# Variants of a minibinder against a putative pterin-4-alpha-carbinolamine dehydratase

The target was a putative pterin-4-alpha-carbinolamine dehydratase, and its site comprised a strand, a neighbouring helix and nearby loops.

Target sequence: MAEAPVLSDEEIERELSGLPGWERVGDEIVRTFRTGRYHGGVALIVHVADIERLIGHHADIDLRWETVKFAITTHDMGNRLTAADFDLARRINEICTAHGAE

Starting minibinder, 79 residues: MEEFIIKLDEYSKLRVTGDDAWEAVKELAKAFARNPGYEILEIEEDENRLILSLDDGSRVEFPREEKKYDFYRDFLEQR

This is the structural model for those sequences.
Amino acid sequence: MAEAPVLSDEEIERELSGLPGWERVGDEIVRTFRTGRYHGGVALIVHVADIERLIGHHADIDLRWETVKFAITTHDMGNRLTAADFDLARRINEICTAHGAE
Amino acid sequence: MEEFIIKLDEYSKLRVTGDDAWEAVKELAKAFARNPGYEILEIEEDENRLILSLDDGSRVEFPREEKKYDFYRDFLEQR
Repeated sequence: MAEAPVLSDEEIERELSGLPGWERVGDEIVRTFRTGRYHGGVALIVHVADIERLIGHHADIDLRWETVKFAITTHDMGNRLTAADFDLARRINEICTAHGAE
Repeated sequence: MEEFIIKLDEYSKLRVTGDDAWEAVKELAKAFARNPGYEILEIEEDENRLILSLDDGSRVEFPREEKKYDFYRDFLEQR
């Protein structure tokens, strides 16, 4: 996939302003969705992983009892935020909406 | 309370935790096998392990006690 430049703090804030539900934590952006049960979380994760494989960018995922947490950073750019992180986050929001997750 | 770590690519991981985590891991393995287009010909599962026999002739085992699995190697490598 195309290499994306590391974003400035100002660029990050601009991206976050258009990205509901996500917050910056250090050099990651994170969001937690409530999915109700493991099966719902499993279905969501499988869908997200398929999209991640197609676009070549991946999140760290934490599946718990009723939630799925996504944490995104660009590891091969020294764990810094790039446009690819925000593109993936937007895709995750669309997928989670389709699955009824909040 | 169990914790499982699943490798999804070179850097990223999926962590599964909780009382029903093993059941979730088994669901994930089956789903990831089917999603890239494998057909699962046989499933051997119980409280301690899962084994999937796939239509490409491979046989993939997930012992519960290992707690760490590599789905990238097993299912997700480039096609």

None of these binders was made or assayed; all structures and outcomes were computed.

Initially, the binder's second strand paired with target I61 and L63 through the backbones of K13, R15 and T17. Its first helix lay against target V42, I45, V46 and A49. Each variant was built on and compared with the baseline, the best design so far. Residues are the binder's unless labelled as the target's.

## R to H at position 15, F to I at position 32

In this variant, predicted recognition of the target was far poorer than in the baseline. R15 had rested against target D62, and F32 against target V46 and A49. Shorter side chains may have reached neither patch, but no reliable complex emerged to show it.

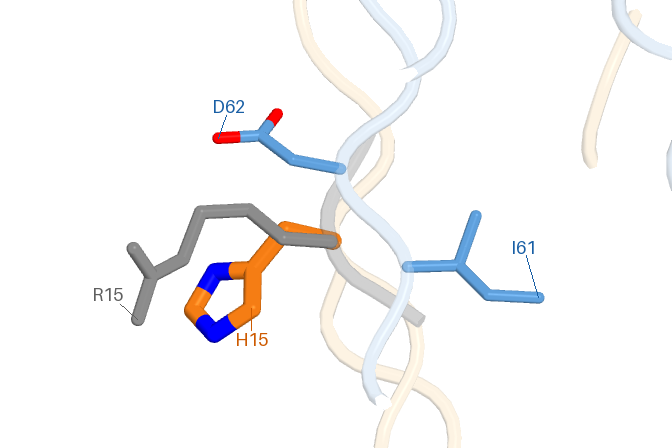
R to H at position 15 near target I61 and D62, with the old side chain gray, the new one orange and target residues blue. Here and below, any dashes link polar atoms that lie close in one sampled model; a bond that most other predictions lack is treated as absent in the text.

## L to V at position 28, F to M at position 32

The computed verdict was sharply reduced binding. In the first helix, L28 and F32 had covered target V42, I45, V46 and A49. The variant could not be placed reliably, perhaps because smaller side chains underfilled this hydrophobic patch.

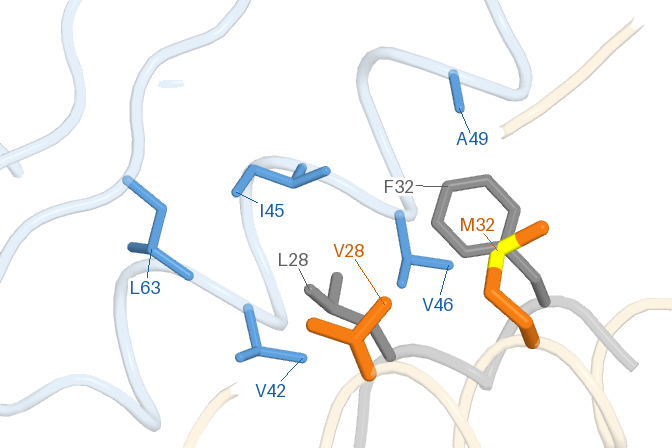
L to V at position 28 and F to M at position 32, near target V42, I45, V46 and A49.

## N to M at position 35, P to A at position 36

Tried this pair; binding rose, per model, and it became the baseline. M35 traded asparagine's hydrogen bond to target D50 for packing across target V46, A49 and D50. A36 grazed target R53, which L76 and R79 also engaged. Broader hydrophobic contact or relief from a helix-straining proline could have contributed.

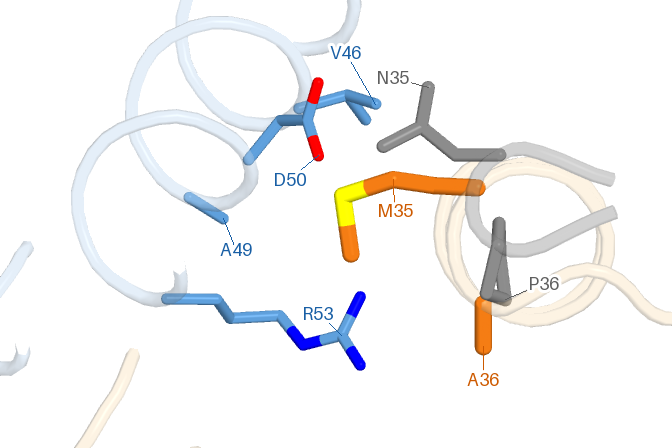
N to M at position 35 and P to A at position 36, near target V46, A49, D50 and R53.

## R to V at position 15, T to Y at position 17

In a word, the prediction was neutral, and neither replacement was kept. Strand pairing survived. V15 lost a salt bridge to target D62, while Y17 exchanged a hydrogen bond to target R64 for packing against target R64 and W65. Gains and losses may have cancelled.

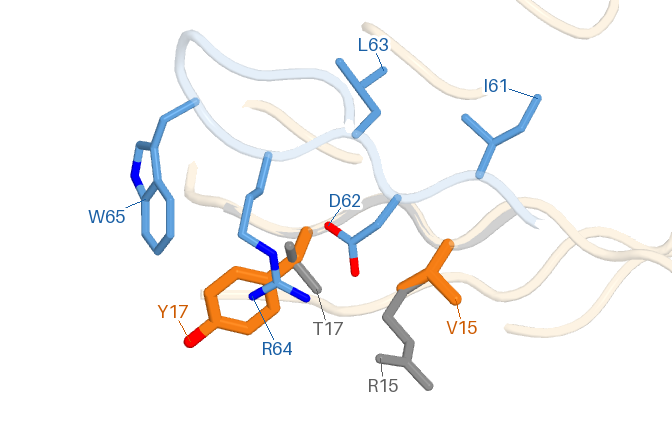
R to V at position 15 and T to Y at position 17, along target I61 through W65.

## L to Y at position 8, S to A at position 12, L to P at position 14

Modelled recognition was much poorer than the baseline's, with no dependable binding geometry. L8 and S12 had only brushed the target, whereas L14 had sat against target I45 and I61. Proline probably distorted the pairing strand, although its effect was not isolated.

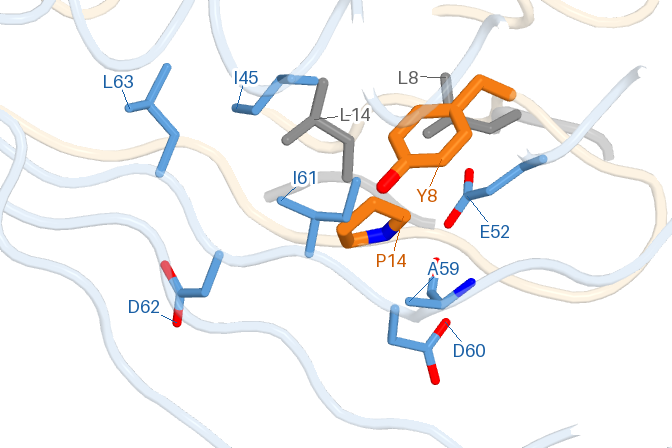
L to Y at position 8 and L to P at position 14, overlaid on the earlier pose near target I45 and I61.

## L to H at position 14

The verdict on this single replacement was greatly reduced predicted binding, and the binder's placement became uncertain. Polar histidine likely suited target I45 and I61 poorly, suggesting that this strand position needed a hydrophobic side chain.

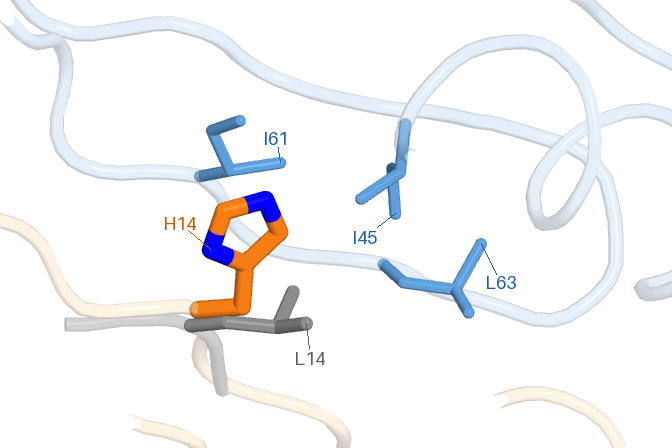
L to H at position 14, near target I45, I61 and L63.

## L to F at position 28, M to S at position 35

Tried both; binding dropped steeply, per model. F28 reached beyond target V42 to I45 and V46, but F32 lost those two contacts, possibly through crowding. S35 hydrogen-bonded to target R53 while giving up methionine's packing along the target helix.

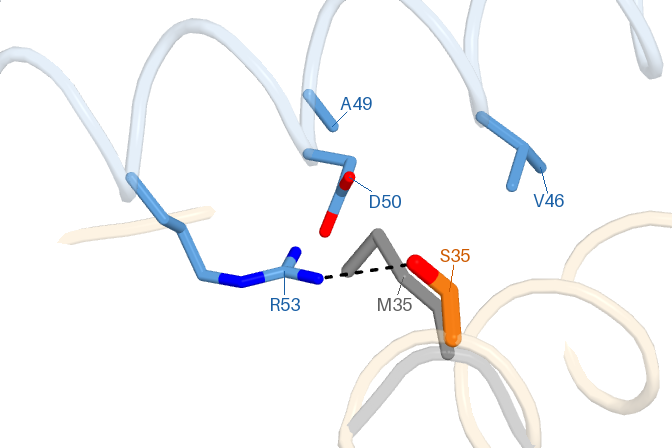
M to S at position 35, near target V46, A49, D50 and R53.

## Y to E at position 11, S to V at position 12, F to W at position 32

In short, the prediction was far worse. W32 kept phenylalanine's partners. Loop position 11 left target H75 and joined V12 against target H58, while D9 and K13 lost hydrogen bonds to target H58 and D60, respectively. This end of the interface may have shifted unfavorably.

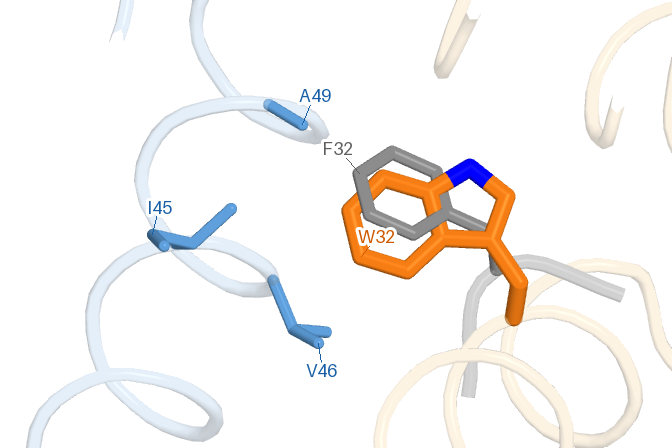
F to W at position 32, near target I45, V46 and A49.

## A to F at position 24, E to Y at position 27

Predicted recognition fell far below the baseline's. A24 had contacted target Y38, and E27 had skimmed target V42. Two aromatic rings may have overcrowded this helix face, though there was no trustworthy complex to inspect.

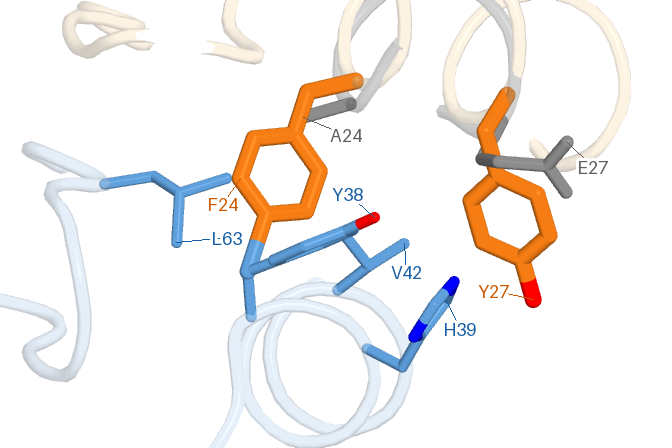
A to F at position 24 and E to Y at position 27, near target Y38, H39, V42 and L63.

## D to A at position 9

The computed verdict was improved binding, and A9 entered the baseline. This first-strand residue lost its hydrogen bond to target H58 but stayed against it, and S12 gained one to the backbone of target A59. Removing a carboxylate may have lowered the cost of shedding water there.

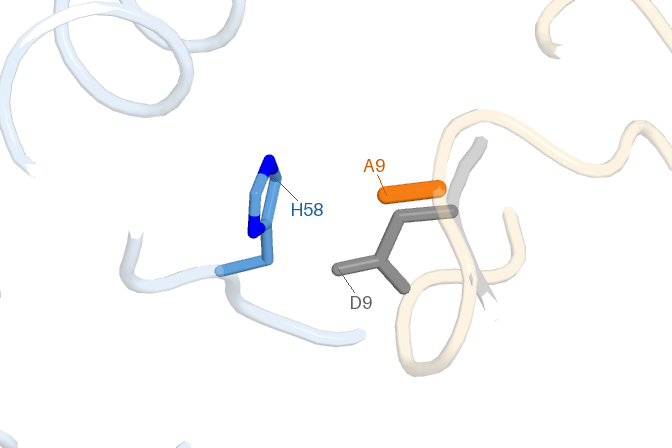
D to A at position 9, beside target H58.

## E to L at position 27, L to V at position 28

Tried these neighbours; binding dropped, per model. Both still met target V42, and L27 added target H39, but M35 lost a contact with target R53. These modest changes explained little; valine's low helix propensity may have mattered.

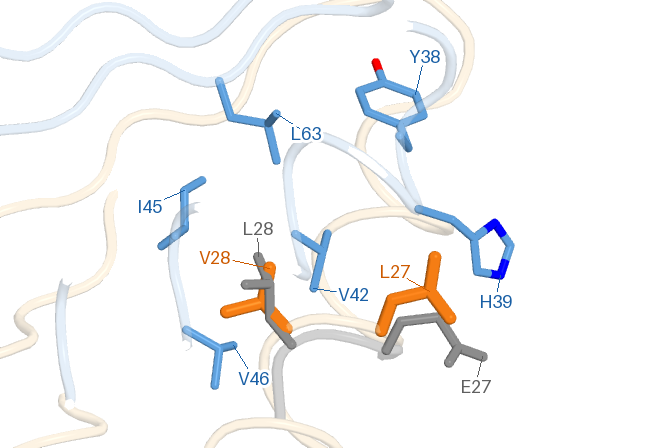
E to L at position 27 and L to V at position 28, near target H39, V42 and I45.

## Y to D at position 11, V to I at position 16, Y to S at position 72

In a word, the prediction was worse. D11 still met target H75, I16 still met target L63, and position 72 in the second helix had no lasting target contact before or after. The contacts did not explain the decline.

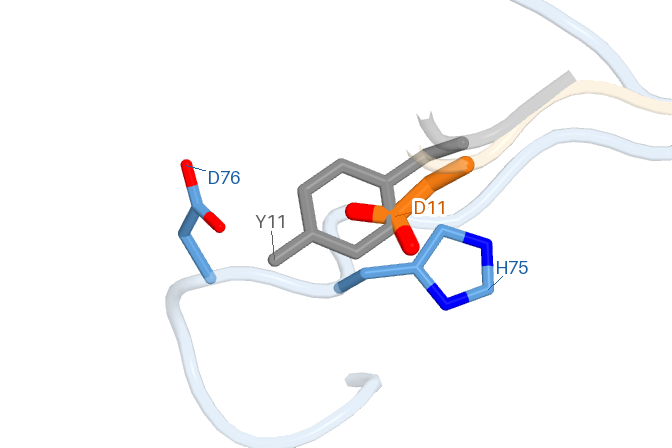
Y to D at position 11, near target H75 and D76.

## L to I at position 8, L to W at position 28, L to Y at position 76

Recognition was predicted to be far poorer than in the baseline, and the complex was ill-defined. L8 had grazed target I61, while L28 and L76 had rested against target V42 and R53, respectively. Tryptophan was plausibly too bulky between the helices, but it was not tried alone.

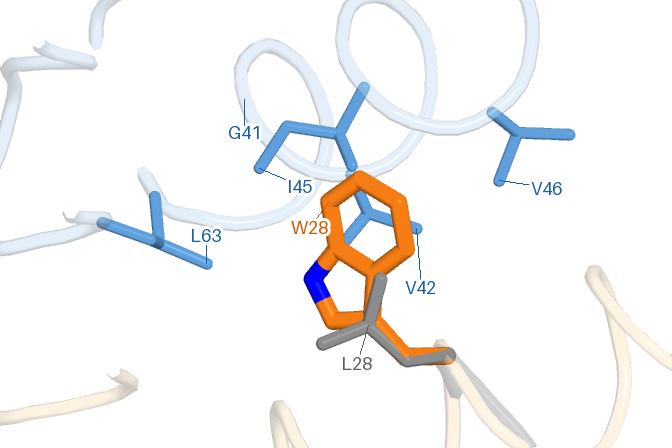
L to W at position 28, overlaid on the earlier pose near target V42, I45 and V46.

## Y to D at position 11, A to K at position 24, A to G at position 31

The modelled verdict was improved binding, and all three joined the baseline. Where alanine had met target Y38, K24 lay along target G40, V42 and L63 and hydrogen-bonded to the backbone of target W65. D11 added a backbone hydrogen bond to target H75, and G31 remained peripheral. Lysine's hydrocarbon stem and polar tip seemed well matched, though the credit could not be divided.

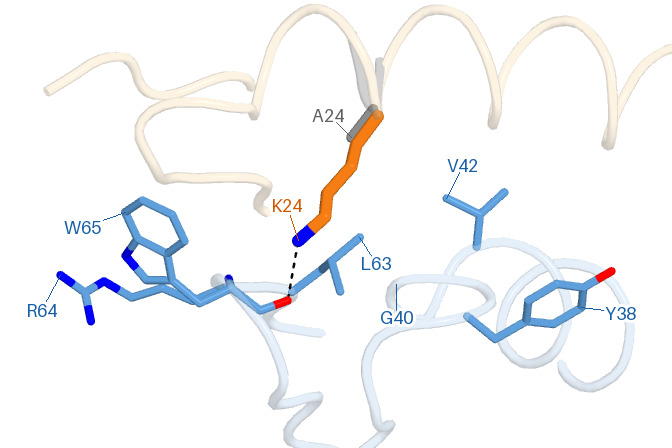
A to K at position 24, near target Y38, G40, V42, L63 and W65.

## K to Y at position 24, L to Y at position 76

Tried two tyrosines; binding dropped, per model. Y24 kept only target L63 among lysine's partners, perhaps because a rigid ring could not follow the same path. Y76 stayed against target R53, while M35 lost target A49 and R53.

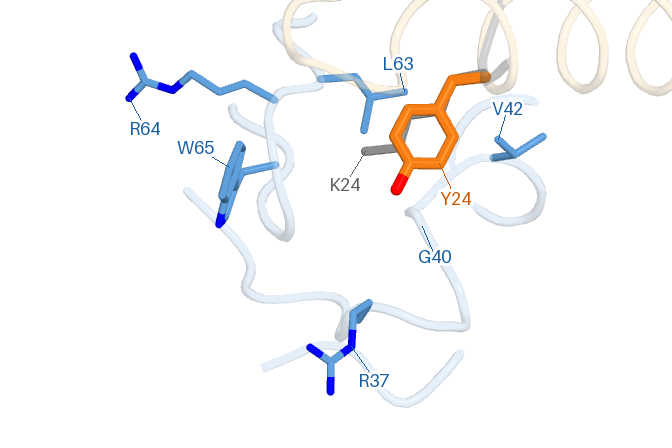
K to Y at position 24, near target G40, V42, L63 and W65.

## A to L at position 9, K to M at position 24, F to M at position 32

Summed up, the prediction was much worse, with no credible placement. Methionine could not donate K24's hydrogen bond to target W65. Added bulk beside target H58, or loss of the F32 ring from the target helix, may also have hurt.

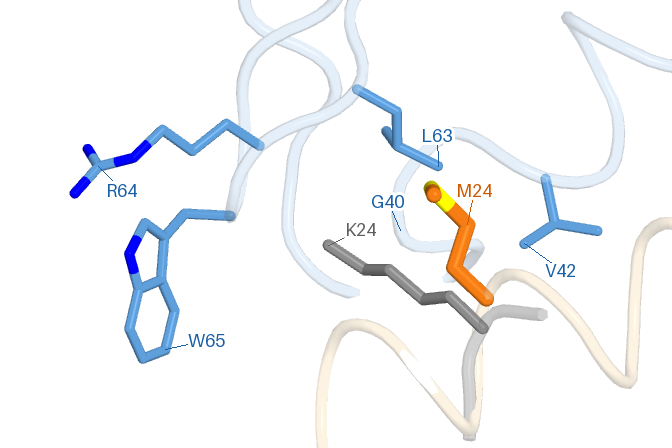
K to M at position 24, overlaid on the earlier pose near target G40, V42, L63 and W65.

## The resulting design and the target's preferences

The best design carried A9, D11, K24, G31, M35 and A36, and was predicted to bind far better than the start.

Final sequence: MEEFIIKLAEDSKLRVTGDDAWEKVKELAKGFARMAGYEILEIEEDENRLILSLDDGSRVEFPREEKKYDFYRDFLEQR

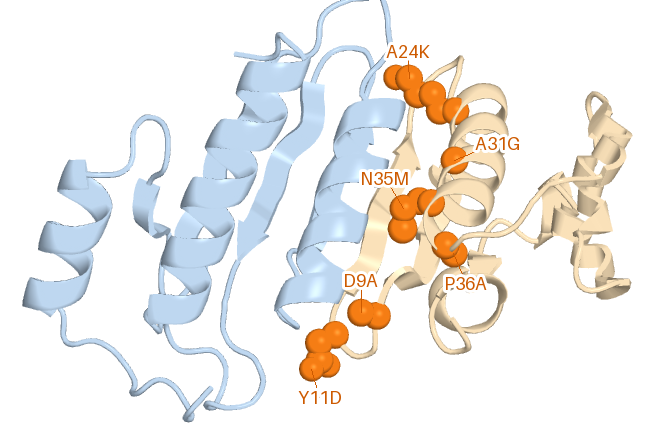
The final complex, with the target pale blue, the binder pale orange and side chains differing from the start as orange spheres.

The predictions favored a binder strand paired with target I61 and L63 through positions 13, 15 and 17, with hydrophobic L14 and V16 between them. Against the target helix, they favored medium-sized L28, aromatic F32 and long, flexible M35, followed by alanine. At the edges, they favored a small, uncharged residue at position 9 beside target H58, and lysine at position 24 reaching the backbone of target W65.

The clearest thing to avoid was polar histidine at position 14. Variants with proline there, rings at 24, smaller or larger residues at 28, or any tried replacement of F32 were also predicted to bind worse. Only positions 9 and 14 were changed alone, so the other preferences remained inferences from combined replacements.